# Reading a Nanobody Interface Against a TetR/AcrR Family Regulator

The target is a TetR/AcrR family transcriptional regulator from Caulobacteraceae.

Target sequence, possibly one domain of the protein: MSRARLRRGQRLTPDARRESLLAIAGELLLEQGYLPLSVQAVADGAKVSKALVYKYFPGPHDLYNGLLEAKLGVLELRLDRALRGEQGVVALTTLAAEIYYRYVAETGPLIHLILRDRFMAGQVSHAVLAIRDRAARRFVRAVRNEFALPIRQAVACVSIGLTMPEECGRLAYQGDLDFERGAVLCRELVLGVVDVARRGGLEAHP

Starting nanobody, numbered sequentially like the target: QVQLQESGGGLVQPGGSLRLSCAASGTARVSRGMGWYRQAPGKERELVASIKGNGITEYAESVEGRFTISRDNVKNTLYLQMNSLKPEDTAMYYCRDNFYNSWGQGTQVTVSS

Predicted structure:
Amino acid sequence: MSRARLRRGQRLTPDARRESLLAIAGELLLEQGYLPLSVQAVADGAKVSKALVYKYFPGPHDLYNGLLEAKLGVLELRLDRALRGEQGVVALTTLAAEIYYRYVAETGPLIHLILRDRFMAGQVSHAVLAIRDRAARRFVRAVRNEFALPIRQAVACVSIGLTMPEECGRLAYQGDLDFERGAVLCRELVLGVVDVARRGGLEAHP
Amino acid sequence: QVQLQESGGGLVQPGGSLRLSCAASGTARVSRGMGWYRQAPGKERELVASIKGNGITEYAESVEGRFTISRDNVKNTLYLQMNSLKPEDTAMYYCRDNFYNSWGQGTQVTVSS
Repeated sequence: MSRARLRRGQRLTPDARRESLLAIAGELLLEQGYLPLSVQAVADGAKVSKALVYKYFPGPHDLYNGLLEAKLGVLELRLDRALRGEQGVVALTTLAAEIYYRYVAETGPLIHLILRDRFMAGQVSHAVLAIRDRAARRFVRAVRNEFALPIRQAVACVSIGLTMPEECGRLAYQGDLDFERGAVLCRELVLGVVDVARRGGLEAHP
Repeated sequence: QVQLQESGGGLVQPGGSLRLSCAASGTARVSRGMGWYRQAPGKERELVASIKGNGITEYAESVEGRFTISRDNVKNTLYLQMNSLKPEDTAMYYCRDNFYNSWGQGTQVTVSS
């Protein structure tokens, strides 16, 4: 009896409907390239009313925070699994960069696009910020400990290094760089940032 | 795992129209960067039109205003609408998945009076 409702295919659970709206919004954002989306365009793409969209996303930033939470949540889980037991900066950074690059290349640069849009200034949810901060702290700690860098240098190196998988992934998604060449380039650039950090730590404390 | 199948080519008179299709399957996704290329006998393969992941399009000067690249992300299919066809448009037309650097087998377009 319960499968008869699924076979009719006309009704989605609340969670499945919310996920469907997020998927449509993600596609539209990747094409449009800026925020905000037309609520009508999201409704049209999902073949639902605007009222249904507002039911799930009543505030003007709720849709984009929902997208960020979903995308960052998946990325965090992949990183946690892949980085289990890794302690060295080279291993941590190159494996993390590979995972983030692949994620952006395969699914598009949504996280970066949303976080840097002026529409989201001061409006990113605490849940989203917490995920990002947890990841950043792990890499900053590793770089500081291994290279004895001052905190501000470690933060700068991690921040710059993070841009490599983001940009390489965006270029691969766009079709300006094929997937395999993008992966190689991303790894080499990240290793370069690590090398600069290593030398900076040695030179900063002669 | 990338499969690209072109169709829609054929023989057409000057001034006529054709619509090419490229059905993508496997790991190929037309929502990422894609392109149409062509190769006439004795010539090098050249870009005709491309569409980036963000929807930005680019056209060869020789086809601008006459050809339109588009895609249907649901059907995972890339299109090239070719209008006002000229004999110099005669070529084998190829779909390319820029993400995987992969090509289809091509479809022949022949424009002759």

Every structure and every binding outcome below was computed, not measured in a laboratory.

## Round 1: S to R at position 31 with K to D at position 52

Does the variant carrying both substitutions still hold onto the target as well as before?

Result: No, it is predicted to hold on much less well, so the baseline remains the starting design.

In the baseline, the binder's S31, in CDR1, makes only slight contact with target Y173. The binder's K52, in CDR2, does more: it lies against target Q174 and D176 and forms a salt bridge with D176. With both substitutions in place, the predicted complex is too uncertain to show where R31 or D52 would sit. A likely factor is charge, since D52 would put a negative side chain where a positive one had been paired with the negative D176. The two changes came together, though, so the share of each is unknown.

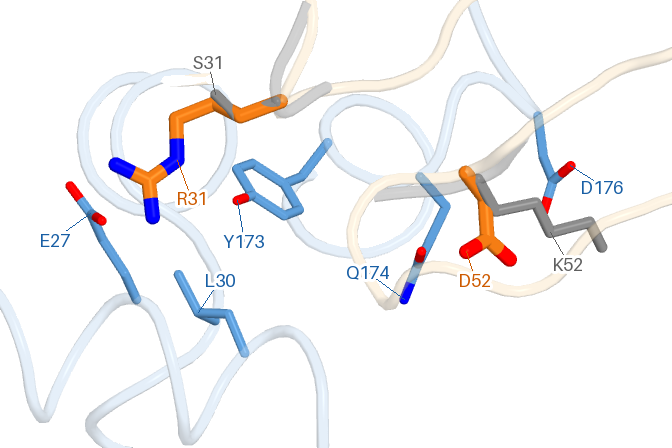
Close-up of S31R and K52D laid onto the earlier design's pose, with the old side chains gray, the new ones orange and target residues E27, L30, Y173, Q174 and D176 blue. Only one of the repeated predictions is pictured each time, with dashes for its possible hydrogen bonds; a bond that most other predictions lack is treated as absent in the text.

## Round 2: K to W at position 52

Tell me whether the K52W variant gains or loses affinity for the target.

Result: It loses affinity, and by a large margin, according to the prediction. The baseline is unchanged.

This substitution tests position 52 alone. The baseline's K52 combines contact with target Q174 and D176 and a salt bridge to D176. Tryptophan is large and aromatic, with plenty of surface for packing, but it has no positive charge to offer D176. No reliable placement emerges for W52, so its contacts can't be compared directly. The inference is that extra bulk doesn't make up for the lost charge.

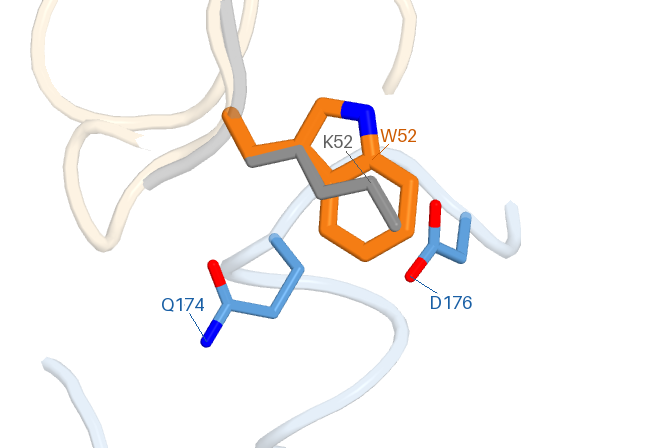
Close-up of K52W laid onto the earlier design's pose, with target residues Q174 and D176.

## Round 3: S to D at position 31 with G to E at position 55

Should I prioritize this pair when choosing which binders to make?

Result: No, deprioritize it; predicted binding falls steeply, and the baseline stays as it was.

Both positions sit at the edge of the baseline's contacts. The binder's S31 lightly touches target Y173, and its G55, in CDR2, lightly touches target E31. Neither D31 nor E55 can be located with confidence in the new complex. Both substitutions add negative charge, and E55 would bring it close to the target's own negative E31, so repulsion is a reasonable suspicion. Nothing here separates the effect of one change from the other.

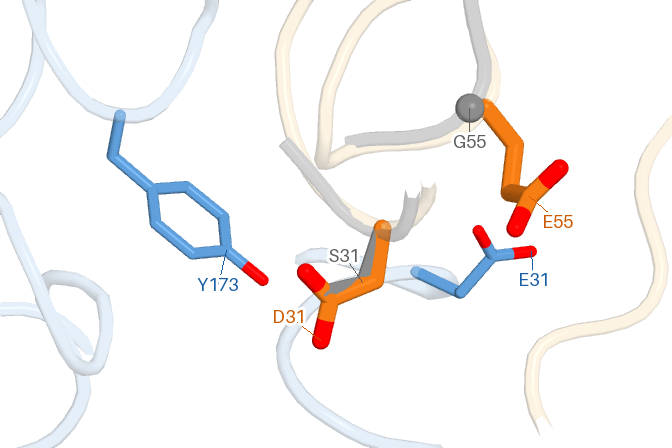
Close-up of S31D and G55E laid onto the earlier design's pose, with target residues E31 and Y173.

## Round 4: S to W at position 31 with N to R at position 54

Would the variant with both substitutions be a stronger or a weaker candidate for binding the target?

Result: Weaker, it seems, and the predicted drop is large. Neither substitution is carried forward.

The binder's S31 has only its slight contact with target Y173 to lose. N54, in CDR2, matters more in the baseline: its backbone hydrogen-bonds to target Q174, and its side chain rests against the same residue. The variant's pose is too unsure to say whether any of this survives. Both new side chains are much larger than the ones they replace, so crowding is one possible cause, but the pair can't show which position is responsible.

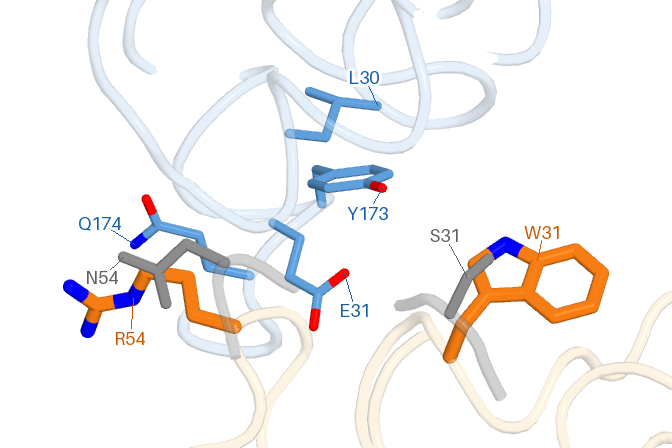
Close-up of S31W and N54R, with target residues L30, E31, Y173 and Q174.

## Round 5: R to K at position 29

I'd be very thankful if you could tell me whether the R29K variant loses or gains affinity relative to the baseline.

Result: Neither gain nor loss; the two are predicted to bind about equally well. The baseline keeps R29.

The binder's R29 is in CDR1, yet it has no lasting contact with the target, and K29 has none either. The substitution also keeps the positive charge. A conservative swap away from the contact surface would be expected to change little, and that fits this outcome.

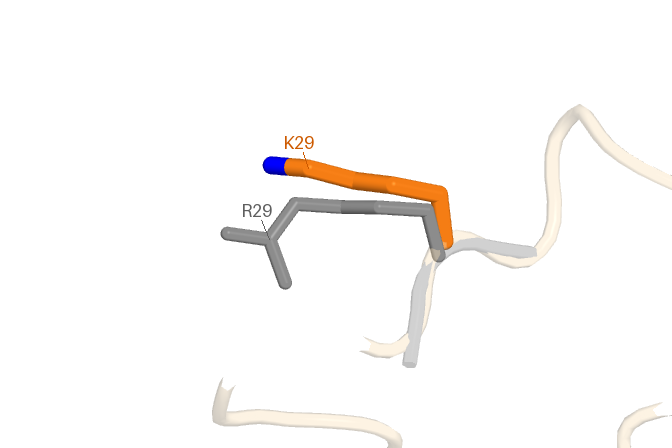
Close-up of R29K, with no target residue close enough to be drawn.

## Round 6: S to G at position 31 with N to G at position 98

Does the variant with glycine at both positions still hold onto the target as well as before?

Result: No, the prediction has it holding on far less well, and the baseline does not change.

The binder's S31 makes its minor contact with target Y173, while N98, in CDR3, lies against target G175. Glycine has no side chain beyond a hydrogen, so G98 can't offer the same contact surface, and G31 gives up the little that serine had. That loss of surface may contribute, but the new complex isn't predicted clearly enough to confirm it, and the two positions remain entangled.

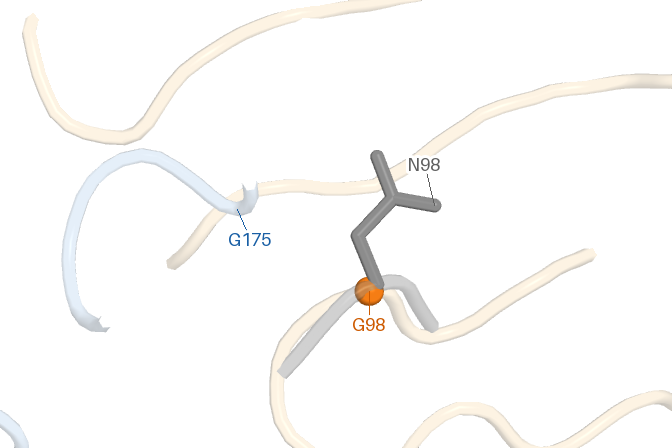
Close-up of N98G, with target residue G175.

## Round 7: G to D at position 53

Tell me whether the G53D variant gains or loses affinity for the target.

Result: It loses affinity, with a large predicted fall. The baseline keeps G53.

The binder's G53, in CDR2, meets target Q174 entirely through its backbone, which takes part in more than one hydrogen bond there. Aspartate has a backbone too, but it adds a charged side chain where there was none. The likely problem is that this extra group disturbs a close backbone-to-backbone meeting. D53 itself can't be placed with confidence, so the loss of those hydrogen bonds is suspected, not seen.

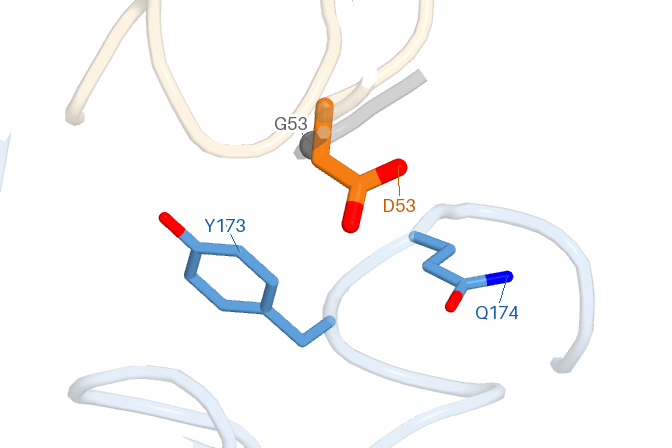
Close-up of G53D, with target residues Y173 and Q174.

## Round 8: V to I at position 30 with N to K at position 98

Should I prioritize this pair when choosing which binders to make?

Result: Yes, prioritize it; binding is predicted to improve. Both I30 and K98 enter the baseline.

Position 30, in CDR1, has no lasting contact with the target before or after the change. At position 98, in CDR3, the binder's asparagine lies against target G175, and so does the lysine that replaces it. The contacts therefore look much the same and don't explain the gain. Lysine is longer and positively charged, which may help in a way the contacts don't show, but this round alone can't divide the credit between the two substitutions.

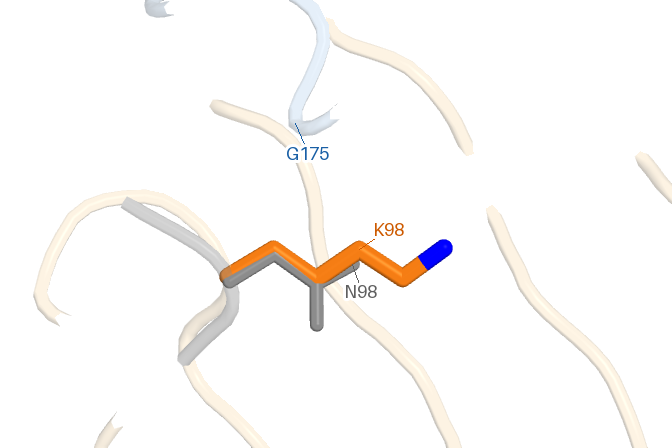
Close-up of N98K, with target residue G175.

## Round 9: F to V at position 99

Would the F99V variant be a stronger or a weaker candidate for binding the target?

Result: Weaker, it seems, by a wide predicted margin. The baseline still has F99, along with I30 and K98.

The binder's F99, in CDR3, touches more of the target than any of its neighbors. Its side chain packs against target A105, E106, A172 and F179, and its backbone exchanges a hydrogen bond with that of F179. Valine is also hydrophobic, but it is smaller and has no aromatic ring, so it probably fills this site poorly. The variant's pose is too uncertain to show what contact is left.

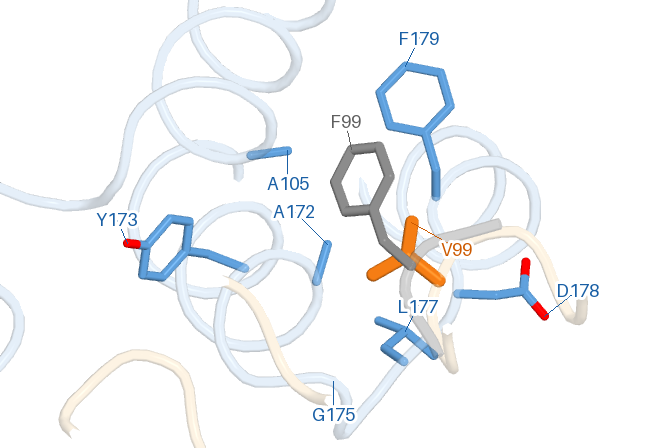
Close-up of F99V laid onto the earlier design's pose, with target residues A105, A172, Y173, G175, L177, D178 and F179.

## Round 10: N to G at position 54 with F to Y at position 99

I'd be very thankful if you could tell me whether the variant with both substitutions loses or gains affinity relative to the baseline.

Result: It loses affinity, and the predicted loss is large. The baseline is kept.

Two contact positions change at once. The binder's N54 has its backbone hydrogen bond to target Q174 and its side-chain contact with that residue; glycine would give up the side-chain part. F99 has its broad packing around target A105, E106, A172 and F179, where tyrosine would keep the ring but add a polar hydroxyl. Either change could plausibly hurt. With no dependable pose for the pair, this round doesn't say which one does.

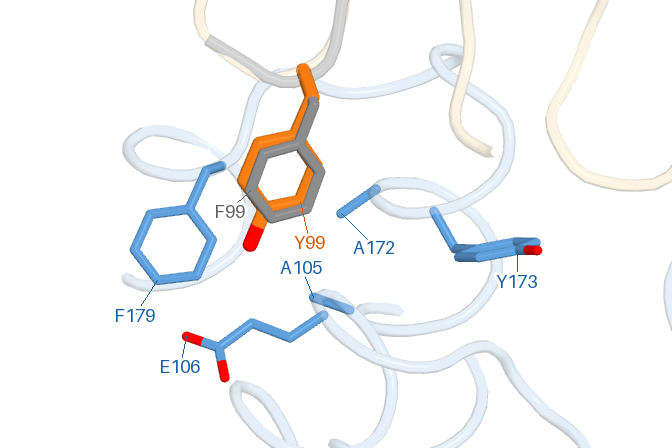
Close-up of F99Y, with target residues A105, E106, A172, Y173 and F179.

## Round 11: S to K at position 31

Does the S31K variant still hold onto the target as well as before?

Result: Yes, and even better, according to the prediction. K31 joins I30 and K98 in the baseline.

In this baseline, the backbone of the binder's S31 hydrogen-bonds to target Y173. With K31, that hydrogen bond is no longer seen, and the new residue makes only light contact with target Y173 and E27. On contacts alone, this hardly looks like an improvement. The most plausible reason is charge: lysine brings a positive group near the negative E27, which should be favorable even without a firm contact.

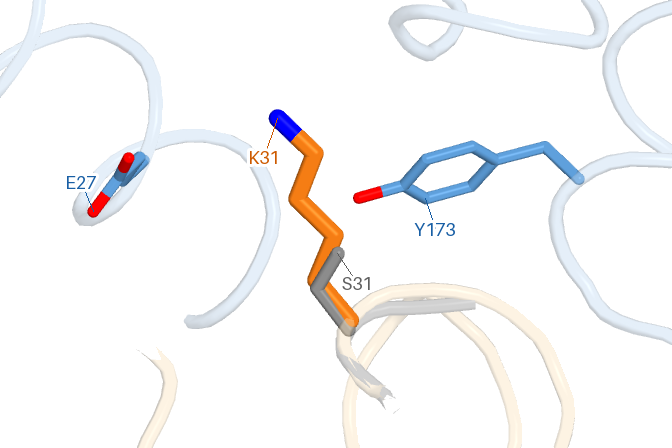
Close-up of S31K, with target residues E27 and Y173.

## Round 12: I to V at position 30

Tell me whether the I30V variant gains or loses affinity for the target.

Result: It gains affinity, the prediction says. V30 replaces I30 in the baseline, while K31 and K98 stay.

This restores the residue the starting design had at position 30. Neither isoleucine nor valine has a lasting contact with the target, so the contacts don't explain the gain. The round does shed light on Round 8, where I30 arrived together with K98. Since removing I30 now helps, the earlier improvement more likely came from K98, although K31 was not yet present then and the inference is indirect.

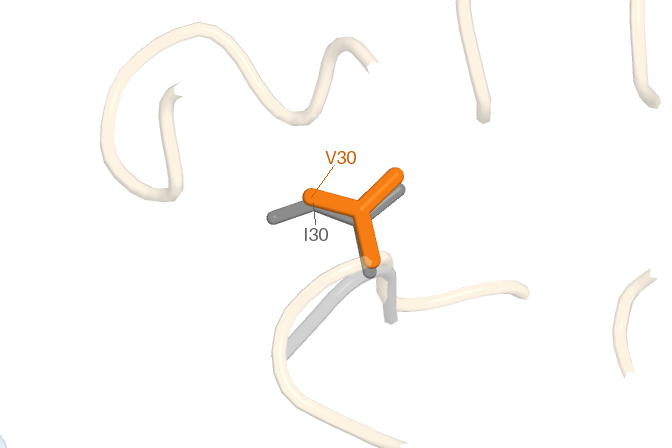
Close-up of I30V, with no target residue close enough to be drawn.

## Round 13: F to Y at position 99

Should I prioritize F99Y when choosing which binders to make?

Result: No, deprioritize it; binding is predicted to fall sharply. F99 stays in the baseline.

Here the tyrosine substitution from Round 10 is tested without a partner. The binder's Y99 still packs against target A105, A172 and F179 and keeps the backbone hydrogen bond with F179, but the packing against E106 is gone. Such a modest change in contacts doesn't fully account for so large a drop. The added hydroxyl may be the reason, as a polar group is poorly suited to a largely hydrophobic contact.

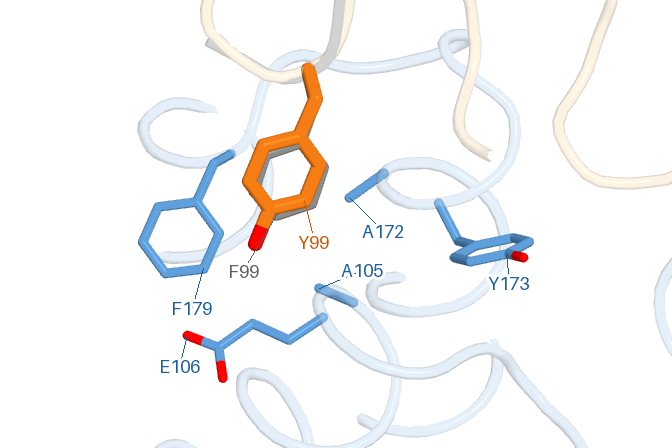
Close-up of F99Y, with target residues A105, E106, A172, Y173 and F179.

## Round 14: R to K at position 32 with N to S at position 101

Would the variant with both substitutions be a stronger or a weaker candidate for binding the target?

Result: Weaker, it seems, with a large predicted loss. The baseline keeps R32 and N101.

The binder's R32, in CDR1, uses its side chain to hydrogen-bond to the backbone of target E106 and also packs against Y173. K32 keeps both contacts and adds packing against E106. In CDR3, S101 touches target D178 as lightly as N101 did, and the binder's K52 now packs against D176. Nothing in these contacts explains the fall, and the pairing leaves its source open.

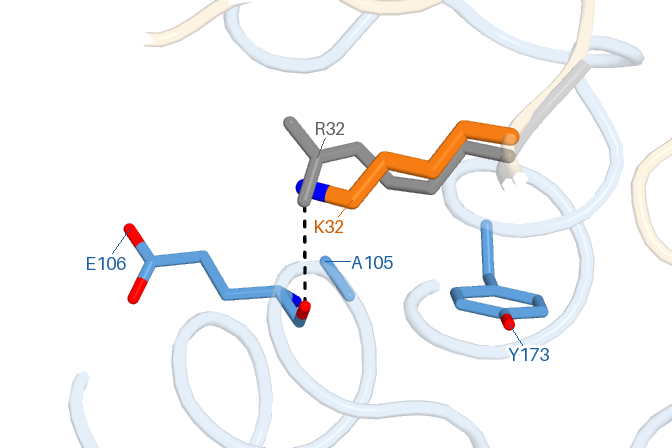
Close-up of R32K, with target residues A105, E106 and Y173.

## Round 15: R to L at position 32

I'd be very thankful if you could tell me whether the R32L variant loses or gains affinity relative to the baseline.

Result: It loses affinity, and heavily, by prediction. The baseline is unchanged.

This time position 32 changes alone. Leucine is hydrophobic and uncharged, so its side chain can't make the hydrogen bond that the binder's R32 makes to the backbone of target E106. That missing polar contact is the likely weakness. Whether L32 still packs against target Y173 is unclear, because its position isn't predicted reliably.

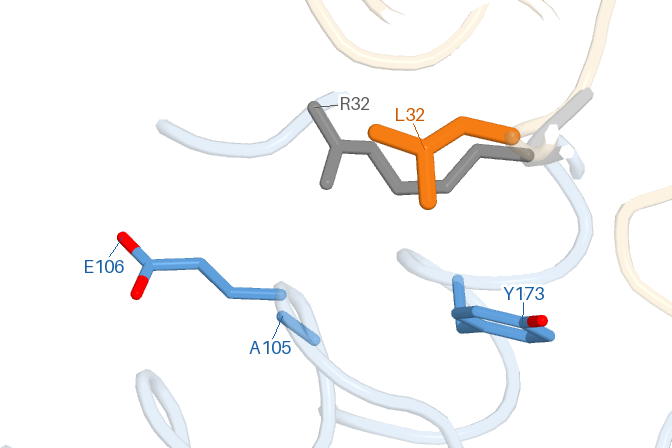
Close-up of R32L, with target residues A105, E106 and Y173.

## Round 16: K to P at position 52

Does the K52P variant still hold onto the target as well as before?

Result: No, it is predicted to hold on far less well, and K52 stays.

The binder's P52 still packs against target Q174, but the salt bridge to D176 disappears. The damage spreads to neighboring residues: G53 loses a backbone hydrogen bond to Q174, and N54 no longer packs against it. Proline has no charge to pair with D176, which probably accounts for part of the loss.

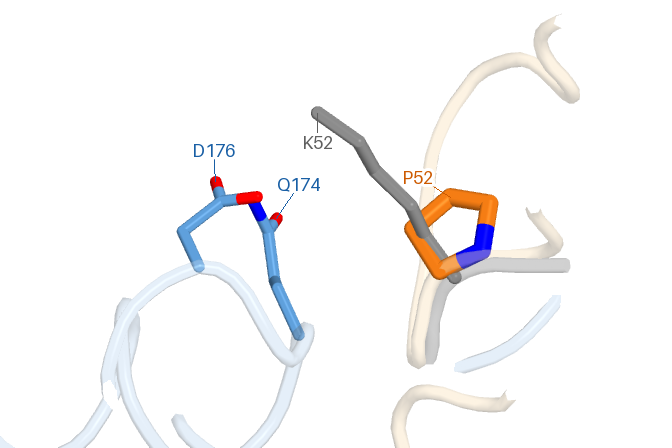
Close-up of K52P, with target residues Q174 and D176.

## The final design

The best design overall is the baseline left after Round 12: the starting nanobody with K31 and K98. It is predicted to bind far better than the start, and its modelled interface carries moderate confidence. In that model, the binder's K31 forms a salt bridge with target E27.

Final design sequence: QVQLQESGGGLVQPGGSLRLSCAASGTARVKRGMGWYRQAPGKERELVASIKGNGITEYAESVEGRFTISRDNVKNTLYLQMNSLKPEDTAMYYCRDKFYNSWGQGTQVTVSS

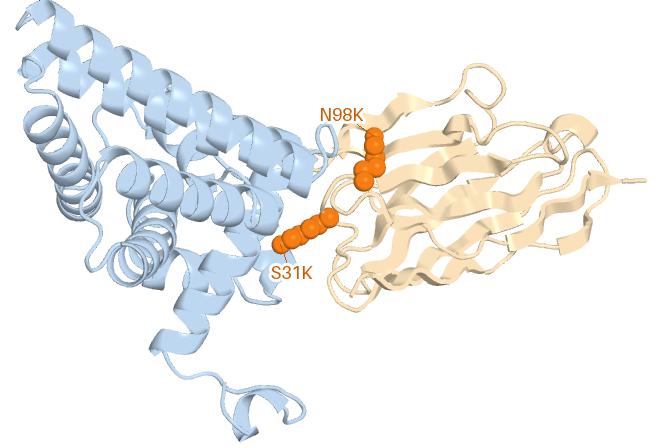
The whole final complex, with the target pale blue, the binder pale orange and the side chains that differ from the start shown as orange spheres.

## What this target wants from a binder

The predictions favor positive charge facing the target's acidic residues. K52 is best kept for D176: tryptophan and proline each fail there alone, and aspartate fails as part of a pair. K31 suits the neighborhood of E27, while aspartate, tryptophan, glycine and arginine at that position were tried only with partners, so their own effects remain open. R71, never varied, forms a salt bridge with target E31.

Position 99 favors phenylalanine, since both the smaller valine and the more polar tyrosine are costly there. Position 32 favors arginine: leucine fails alone, while lysine's case is clouded by its partner. G53 should stay free of an aspartate side chain, so that its backbone can meet Q174. N54 is worth keeping too, though its replacements were never tested singly.

K98 is probably helpful beside G175. Away from the contacts, position 29 accepts lysine in place of arginine, and position 30 prefers valine to isoleucine for reasons the contacts don't reveal. Above all, the predictions advise against adding negative charge near E31 or D176, although the evidence for that comes from paired substitutions.